A glutamate in a loop, just past the end of a helix, stands out in this site on a helix-turn-helix protein from Chitinophaga sp. YR573: both CDR1 and CDR2 of the starting nanobody reach for it. All structures and outcomes here come from computation, with nothing measured at the bench.

Target sequence: MFVFMLQQDEQKIIKQFGRRIRTLRKERGWSISDLSHEGELDAGYLGKVERGKVNPGLIYITALARAFEMEIWDLLKY

Starting nanobody: QVQLQESGGGLVQAGGSLRLSCAASGTSVSINSMGWYRQAPGKEREFVATISSRGLIAYADSVKGRFTISRDNAKNTVYLQMNSLKPEDTAVYYCAVWLSGRGGDRYWGQGTQVTVSS

Computed backbone of the complex, before any changes:
Amino acid sequence: MFVFMLQQDEQKIIKQFGRRIRTLRKERGWSISDLSHEGELDAGYLGKVERGKVNPGLIYITALARAFEMEIWDLLKY
Amino acid sequence: QVQLQESGGGLVQAGGSLRLSCAASGTSVSINSMGWYRQAPGKEREFVATISSRGLIAYADSVKGRFTISRDNAKNTVYLQMNSLKPEDTAVYYCAVWLSGRGGDRYWGQGTQVTVSS
């Protein structure tokens, strides 16, 4: 049961993060391609991140924060 | 303290041009992402154009090819050149800046009215 509860929480966290990234991107009028260029990120993977299909690692999150000109803790404050 | 002051709005005939200015103080337009947004009466504020600190420029589809965003670092000012204006461009235009360490929040200017008559 505890492992099952963590998996549900993980899916929720991943989806919430994806929505956060999409919101920040759209506020700037950026396409997926624009954000991928700003952060030197793979556009296909970024699309999956925004849709909550993958769990990005810490280095990837750091690149996102840099692209948005934000601190990591500000990026994760949602 | 950061301040953004928009100017250059006014009344113009359809097909005409206006240049909006956003003078910044308390921060630098060269190190922050800057943008223009607009709000027509009874509508939500909508994206118009942005320029990132690295020089990435994005436009709303409705203004692409007609509007040009630029900045002058020496004057600490961001511009919006608006050509081929249409009545649907009528709105209050706001300048915005994204300040580092503010959770991605935008700081807004007071706005300048643009009215395009047919």
């Amino acid at each position: 049961m505890f492992v099952f509860m963590l998996q549900q929480d993980e899916q929720k966290i991943i989806k919430q993060f994806g929505r956060r990234i999409r919101t920040l991107r759209k506020e700037r009028g950026w396409s997926i391609s624009d954000l991928s260029h700003e952060g030197e990120l793979d556009a296909g993977y970024l699309g999956k991140v925004e849709r909550g299909k993958v769990n990005p690692g810490l280095i990837y999150i750091t690149a996102l924060a840099r692209a948005f000109e934000m601190e990591i803790w500000d990026l994760l404050k949602y | 303290q950061v301040q953004l002051q928009e100017s250059g709005g006014g009344l113009v005939q359809a097909g005409g041009s206006l240049r909006l200015s956003c003078a910044a103080s308390g921060t630098s337009v060269s190190i922050n992402s800057m943008g223009w947004y607009r709000q027509a009466p009874g509508k939500e504020r909508e994206f118009v154009a942005t320029i990132s600190s690295r020089g990435l420029i994005a436009y709303a589809d409705s203004v692409k090819g007609r509007f040009t965003i630029s900045r002058d670092n020496a004057k600490n000012t961001v511009y919006l050149q608006m050509n081929s204006l249409k009545p649907e461009d009528t709105a209050v235009y706001y300048c915005a800046v994204w300040l580092s360490g503010r959770g991605g929040d935008r700081y807004w200017g007071q706005g300048t009215q643009v009215t395009v008559s047919s």

Residues are numbered sequentially along each chain, not by an antibody scheme. The glutamate is the target's Glu69, hydrogen-bonded to the binder's Ser33 and Ser53. Elsewhere, binder residues Tyr37, Phe47, Thr50 and Trp98 meet the target's stretch from Glu27 to Gly29. Each round makes replacements in the incumbent, the best design so far, and is judged against it.

## Round 1: Ser53 and Arg54

With Ser53 to Glu and Arg54 to Tyr, the design ranks far lower. Ser53 hydrogen-bonds to target Glu69 and Arg54 forms a salt bridge with target Glu38, whereas the variant cannot be placed reliably. Adding a negative charge and removing a positive one probably suits this acidic patch poorly.

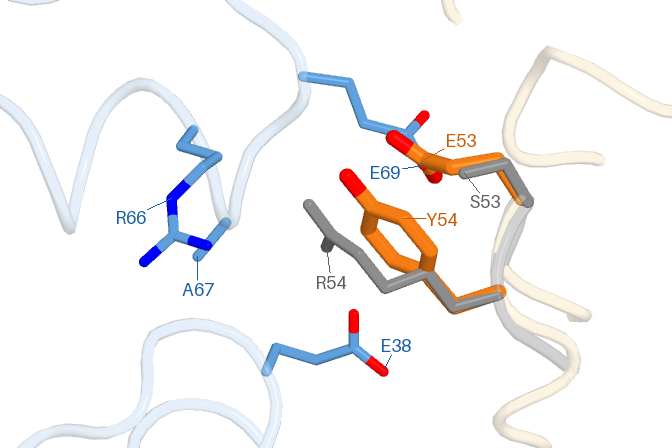
Ser53 to Glu and Arg54 to Tyr laid onto the earlier pose near target Glu38 and Glu69, with old side chains gray, new ones orange and target residues blue. These views use one predicted model apiece and draw its polar contacts as dashes; a bond that most other predictions lack is treated as absent in the text.

## Round 2: Gly103 and Arg106

Gly103 to Glu, paired with Arg106 to Lys, ranks far lower. In the incumbent, the Gly103 backbone hydrogen-bonds to target Arg20, and Arg106 lies against target Glu27 in a salt bridge. The variant has no dependable pose. Lost glycine flexibility or lysine's shorter reach could each contribute.

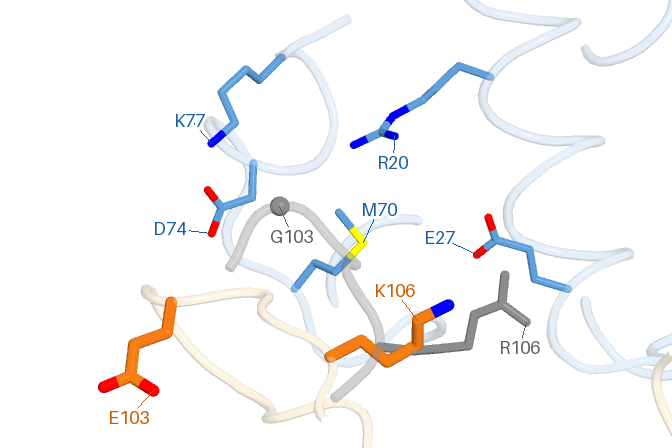
Gly103 to Glu and Arg106 to Lys overlaid on the earlier pose, with target Arg20, Glu27 and Asp74.

## Round 3: Thr50

Changing Thr50 to Ala ranks lower. Threonine rests against target Arg28 and hydrogen-bonds to its backbone, while alanine, smaller and without a hydroxyl, only grazes it. A new backbone bond between binder Gly101 and target Glu69 apparently fails to compensate.

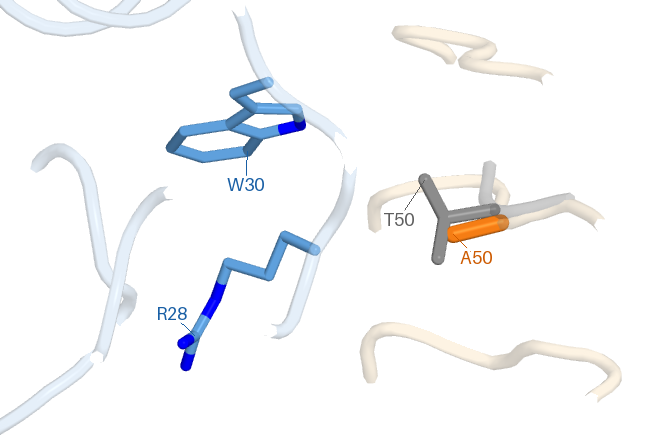
Thr50 to Ala beside target Arg28 and Trp30.

## Round 4: Asn32 and Ser53

Together, Asn32 to Ile and Ser53 to Met rank higher and become the incumbent. Asn32 hardly reaches target Glu69, but both new side chains lie against it, and position 53 keeps its backbone hydrogen bond. Binder Arg54 also gains a salt bridge and a backbone bond to that glutamate.

In exchange, binder positions 33 and 53 lose their side-chain bonds to it, and Leu56 leaves target Asp34. Closer packing may explain the net gain, since even a charged residue has carbons that nonpolar neighbours can cover.

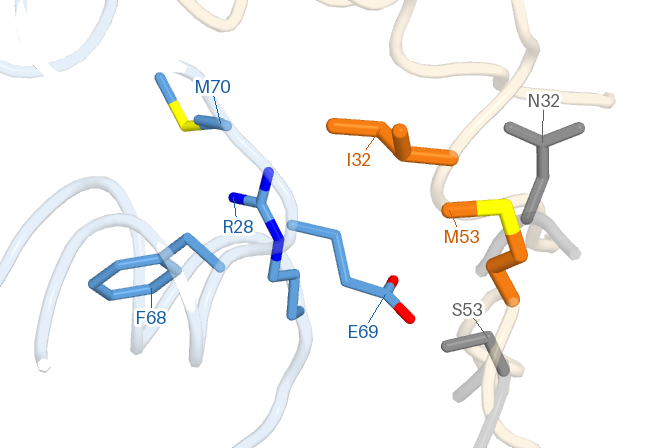
Asn32 to Ile and Ser53 to Met near target Phe68, Glu69 and Met70.

## Round 5: Met53 and Ser100

Met53 to Gln with Ser100 to Arg ranks about level, so the incumbent stays. Gln53 keeps the backbone bond to target Glu69 but loses methionine's packing. Where Ser100 only brushes target Asp74, arginine forms a salt bridge with target Glu71 and bonds to the Glu69 backbone. Gain and loss may cancel, or both may matter little.

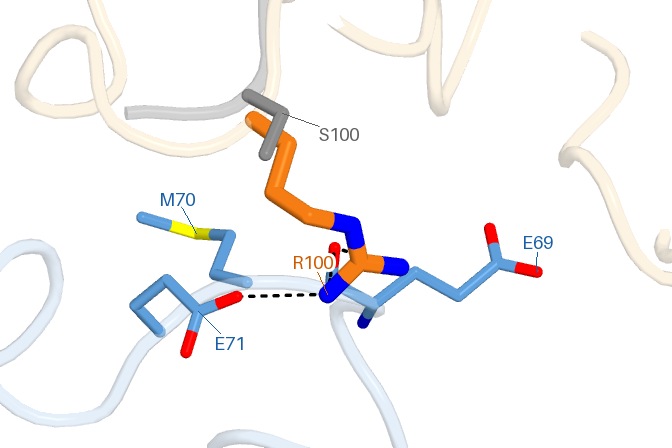
Ser100 to Arg beside target Glu69, Met70 and Glu71.

## Round 6: Met53 and Arg54

The variant carrying Met53 to His and Arg54 to Asp ranks far lower. Met53 lies against target Glu69, and Arg54 pairs with both target Glu38 and Glu69. No trustworthy pose emerges after the change, plausibly because those glutamates repel an aspartate.

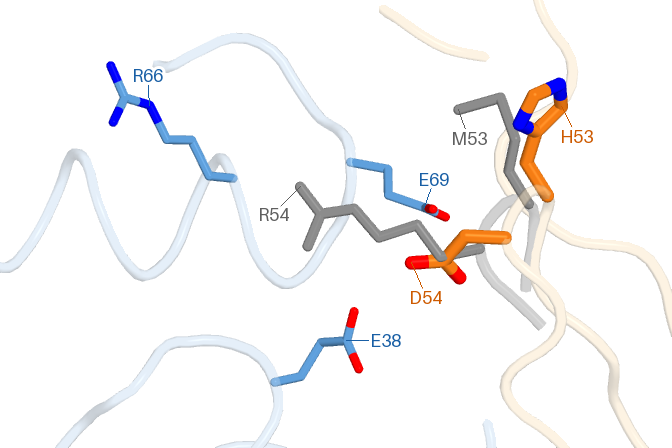
Met53 to His and Arg54 to Asp on the earlier pose, with target Glu38, Arg66 and Glu69.

## Round 7: Ser33, Met53 and Ser100

Combining Ser33 to Ala, Met53 to Gln and Ser100 to Arg ranks higher, and all three carry forward. Arg100 again engages target Glu71 and the Glu69 backbone, while Gln53 only skims Glu69.

The sole difference from round 5 is Ala33, so it tips the balance in this combination. Its contacts do not show why, as both serine and alanine scarcely meet the target. Perhaps it helps to shed a hydroxyl that has lacked its target partner since round 4.

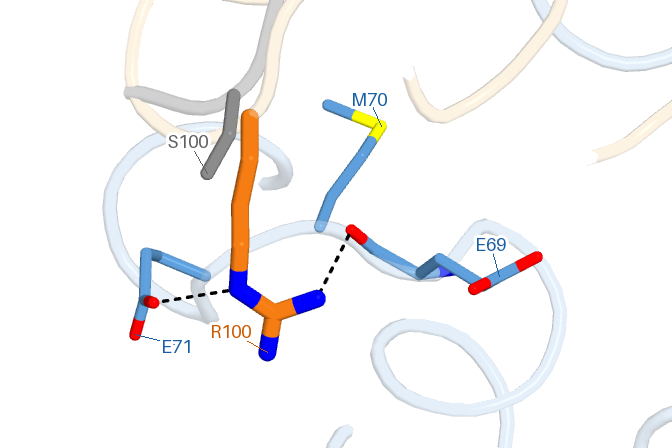
Ser100 to Arg in this variant, with target Glu69, Met70 and Glu71.

## Round 8: Ile32 and Arg54

Ile32 to Leu plus Arg54 to Tyr ranks far lower. Both original residues lie against target Glu69, and Arg54 supplements its salt bridges with bonds to the backbone of target Arg66 and Ala67. The variant's placement is uncertain, and this pair alone cannot separate the two effects.

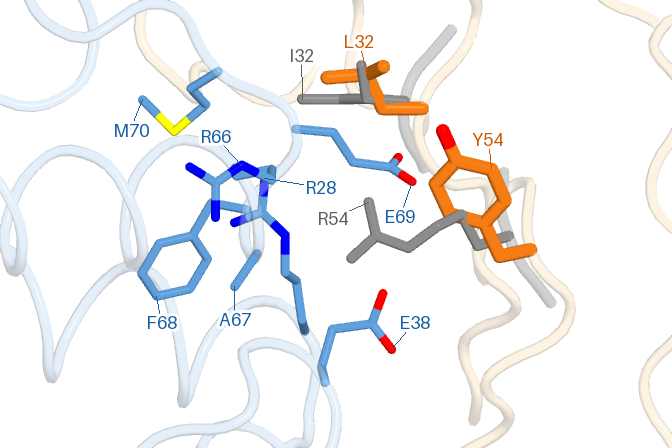
Ile32 to Leu and Arg54 to Tyr among target Glu38, Arg66, Ala67 and Glu69.

## Round 9: Arg106

On its own, Arg106 to Leu ranks far lower. Arginine offers target Glu27 both packing and an opposite charge, while leucine makes no lasting contact with the target. Because the lysine variant of round 2 also fares badly, charge alone may not suffice, though its second replacement clouds that comparison.

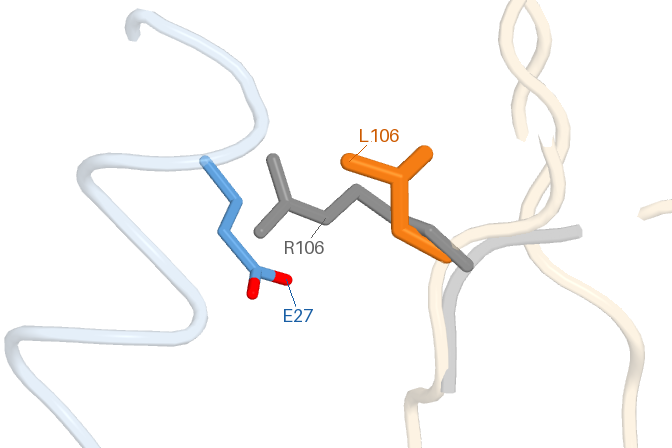
Arg106 to Leu with target Glu27.

## Round 10: Gly104

The replacement Gly104 to Arg ranks far lower. Glycine sits lightly against target Arg20, Leu24, Glu27 and Met70, and the arginine variant finds no reliable pose. Faint contact with several neighbours may signal a tight space with little room for a side chain.

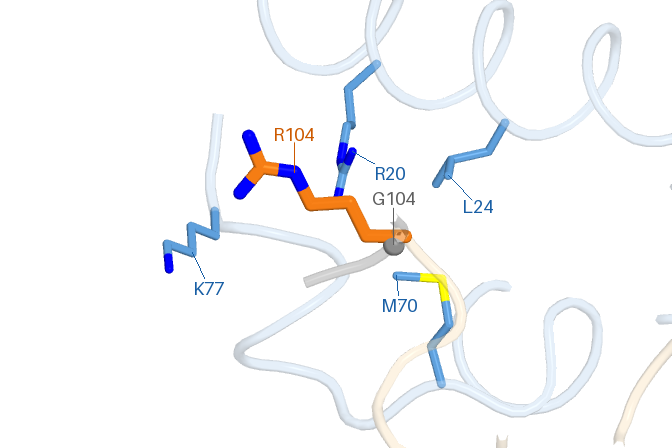
Gly104 to Arg near target Arg20, Leu24, Met70 and Lys77.

## Round 11: Leu56 and Gly104

After Leu56 to Lys and Gly104 to Val, the design ranks far lower. Leu56 leans on target Trp30 and Glu38, but the new complex is too uncertain to read. Lysine may cover the tryptophan less well, and branched valine may crowd the spot that glycine occupies.

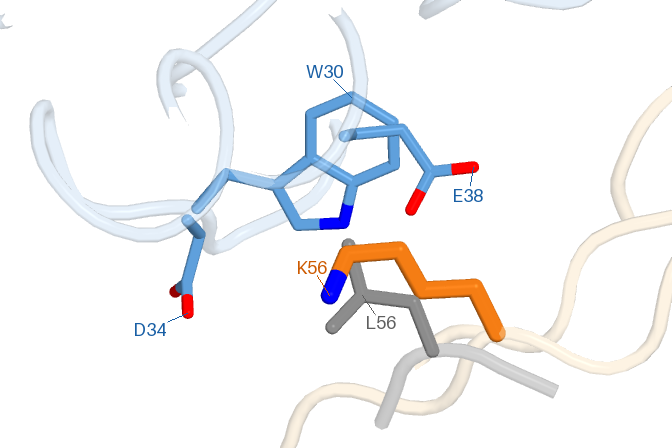
Leu56 to Lys beside target Trp30, Asp34 and Glu38.

## Round 12: Ile32

Reverting Ile32 to Asn ranks far lower. Isoleucine presses against target Glu69, whereas asparagine holds no consistent contact. Binder Gln53 gains packing and a backbone bond to that glutamate without rescuing the design. This isolates one replacement from round 4 and suggests that nonpolar bulk at position 32 matters in itself.

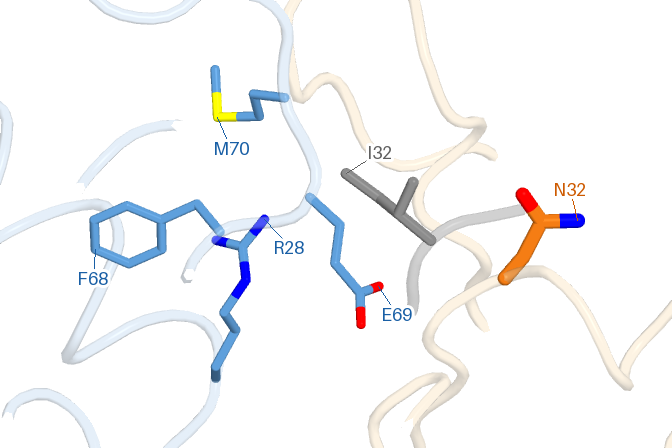
Ile32 to Asn near target Arg28, Phe68 and Glu69.

## Round 13: Arg54 and Leu56

Arg54 to Tyr alongside Leu56 to Arg ranks far lower. Tyr54 lies against target Trp30 and Asp34 and hydrogen-bonds to Glu38, giving up arginine's salt bridges. Arg56 trades leucine's packing for polar contacts with target Ser31 and Asp34.

Meanwhile, binder Trp98, Arg100 and Gly101 lose hydrogen bonds to target Glu27, Glu69 and Asp74, respectively. The new CDR2 contacts seem to come with a shifted pose that costs CDR3.

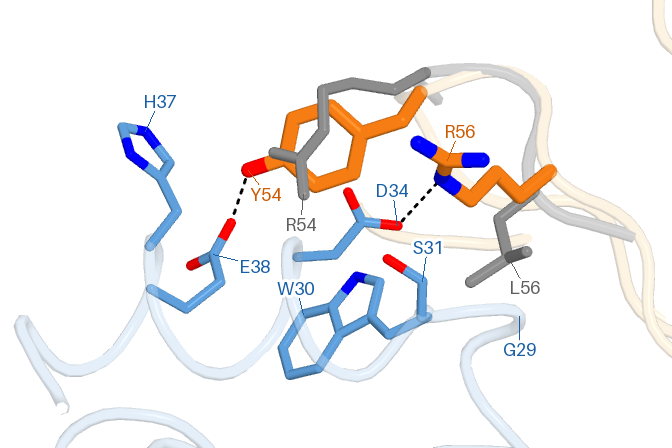
Arg54 to Tyr and Leu56 to Arg, with the old binder laid onto the new pose near target Trp30, Ser31, Asp34 and Glu38.

## Round 14: Arg54

Tried alone, Arg54 to Tyr ranks far lower. No convincing pose remains, probably because a neutral ring cannot pair with target Glu38 and Glu69 while also bonding to the nearby backbone, as arginine does. Tyrosine could thus account for the other declines in which it appears, leaving its companion replacements unjudged.

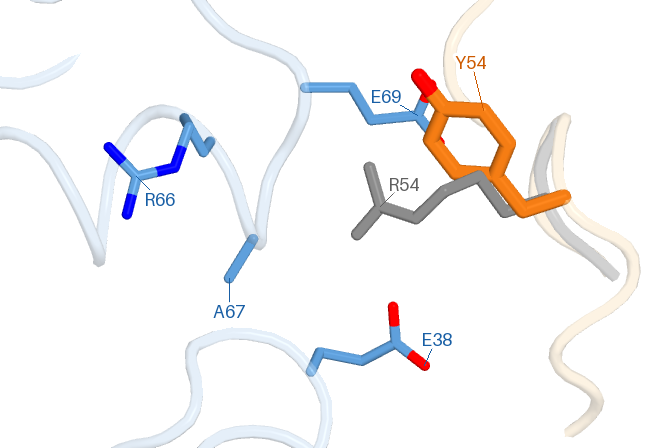
Arg54 to Tyr superimposed on the earlier pose, with target Glu38, Arg66, Ala67 and Glu69.

## Round 15: Gln53 and Arg102

A design with Gln53 to His and Arg102 to Lys ranks lower. Position 53 stays in marginal contact with target Glu69. Position 102 loses its backbone bond to target Asp74, and binder Trp98 loses its bond to target Glu27. Since lysine has the same backbone groups as arginine, a small shift of CDR3 is a possible cause.

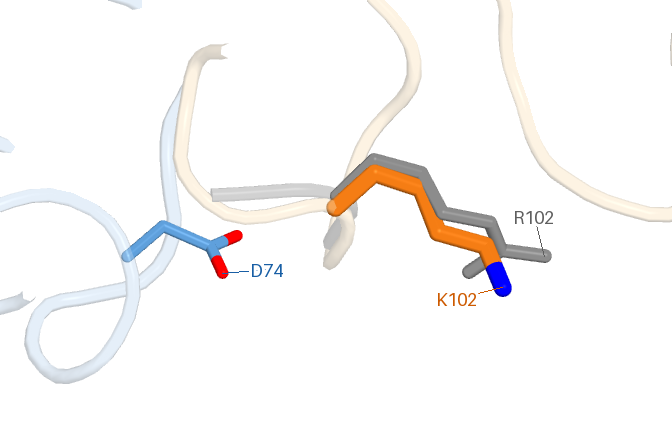
Arg102 to Lys beside target Asp74.

## Round 16: Arg54 and Gly101

Pairing Arg54 to Tyr with Gly101 to Arg ranks far lower. The incumbent has the Arg54 network and a bond from the Gly101 backbone to target Asp74, while the variant has no well-defined placement. Tyrosine alone produces such a drop, so little can be concluded about position 101.

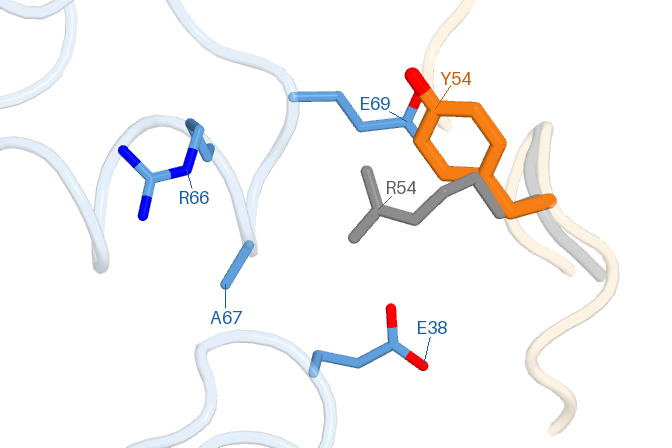
Arg54 to Tyr in this variant, set on the earlier pose near target Glu38 and Glu69.

## Round 17: Arg100

Arg100 to Gln ranks higher and gives a new incumbent. The salt bridge to target Glu71 and the bond to the Glu69 backbone disappear, leaving glutamine only glancing contacts. However, the backbones of binder Gln53, Gly101 and Gly103 gain hydrogen bonds to target Glu69, Lys77 and Arg28, respectively.

Binder Arg54 releases target Ala67, and Gly103 releases target Arg20. The smaller, neutral side chain may let the loops settle better, which shows why a salt bridge should be judged with the whole interface in view.

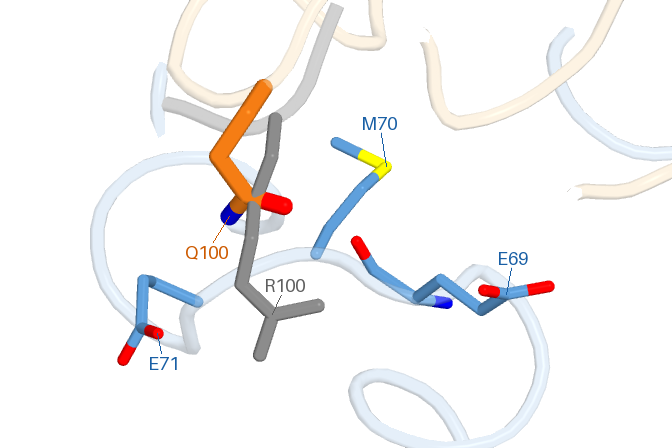
Arg100 to Gln near target Glu69, Met70 and Glu71.

## The resulting design

The round 17 design is the best overall and ranks far higher than the start. It carries Asn32 to Ile, Ser33 to Ala, Ser53 to Gln and Ser100 to Gln.

Final sequence: QVQLQESGGGLVQAGGSLRLSCAASGTSVSIIAMGWYRQAPGKEREFVATISQRGLIAYADSVKGRFTISRDNAKNTVYLQMNSLKPEDTAVYYCAVWLQGRGGDRYWGQGTQVTVSS

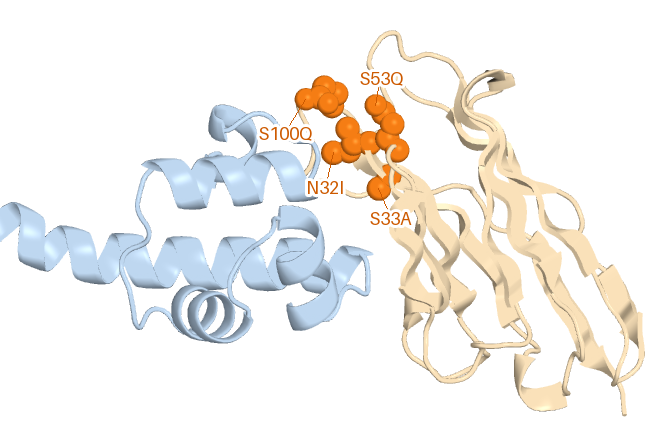
The whole final complex, with the target pale blue, the binder pale orange and side chains that differ from the start as orange spheres.

## What this target wants

The predictions favor arginine at particular acidic spots: binder Arg54 between target Glu38 and Glu69, and binder Arg106 against target Glu27. They also favor nonpolar Ile32 against target Glu69, with a small alanine beside it at 33, and Thr50 offering a hydroxyl to the backbone of target Arg28. Binder Tyr37, Phe47 and Trp98 cover the target from Glu27 to Gly29, and Leu56 covers target Trp30, though none of these is tested alone.

In CDR3, the modelled interface relies on backbone bonds from binder positions 101 to 103, chiefly to target Asp74. The predictions prefer glycine at 104 and glutamine over arginine at 100, while position 53 in CDR2 appears more tolerant. They argue against tyrosine or an acid at 54, leucine at 106, asparagine at 32 and bulk at 104, and against adding positive charge merely because a target glutamate is within reach.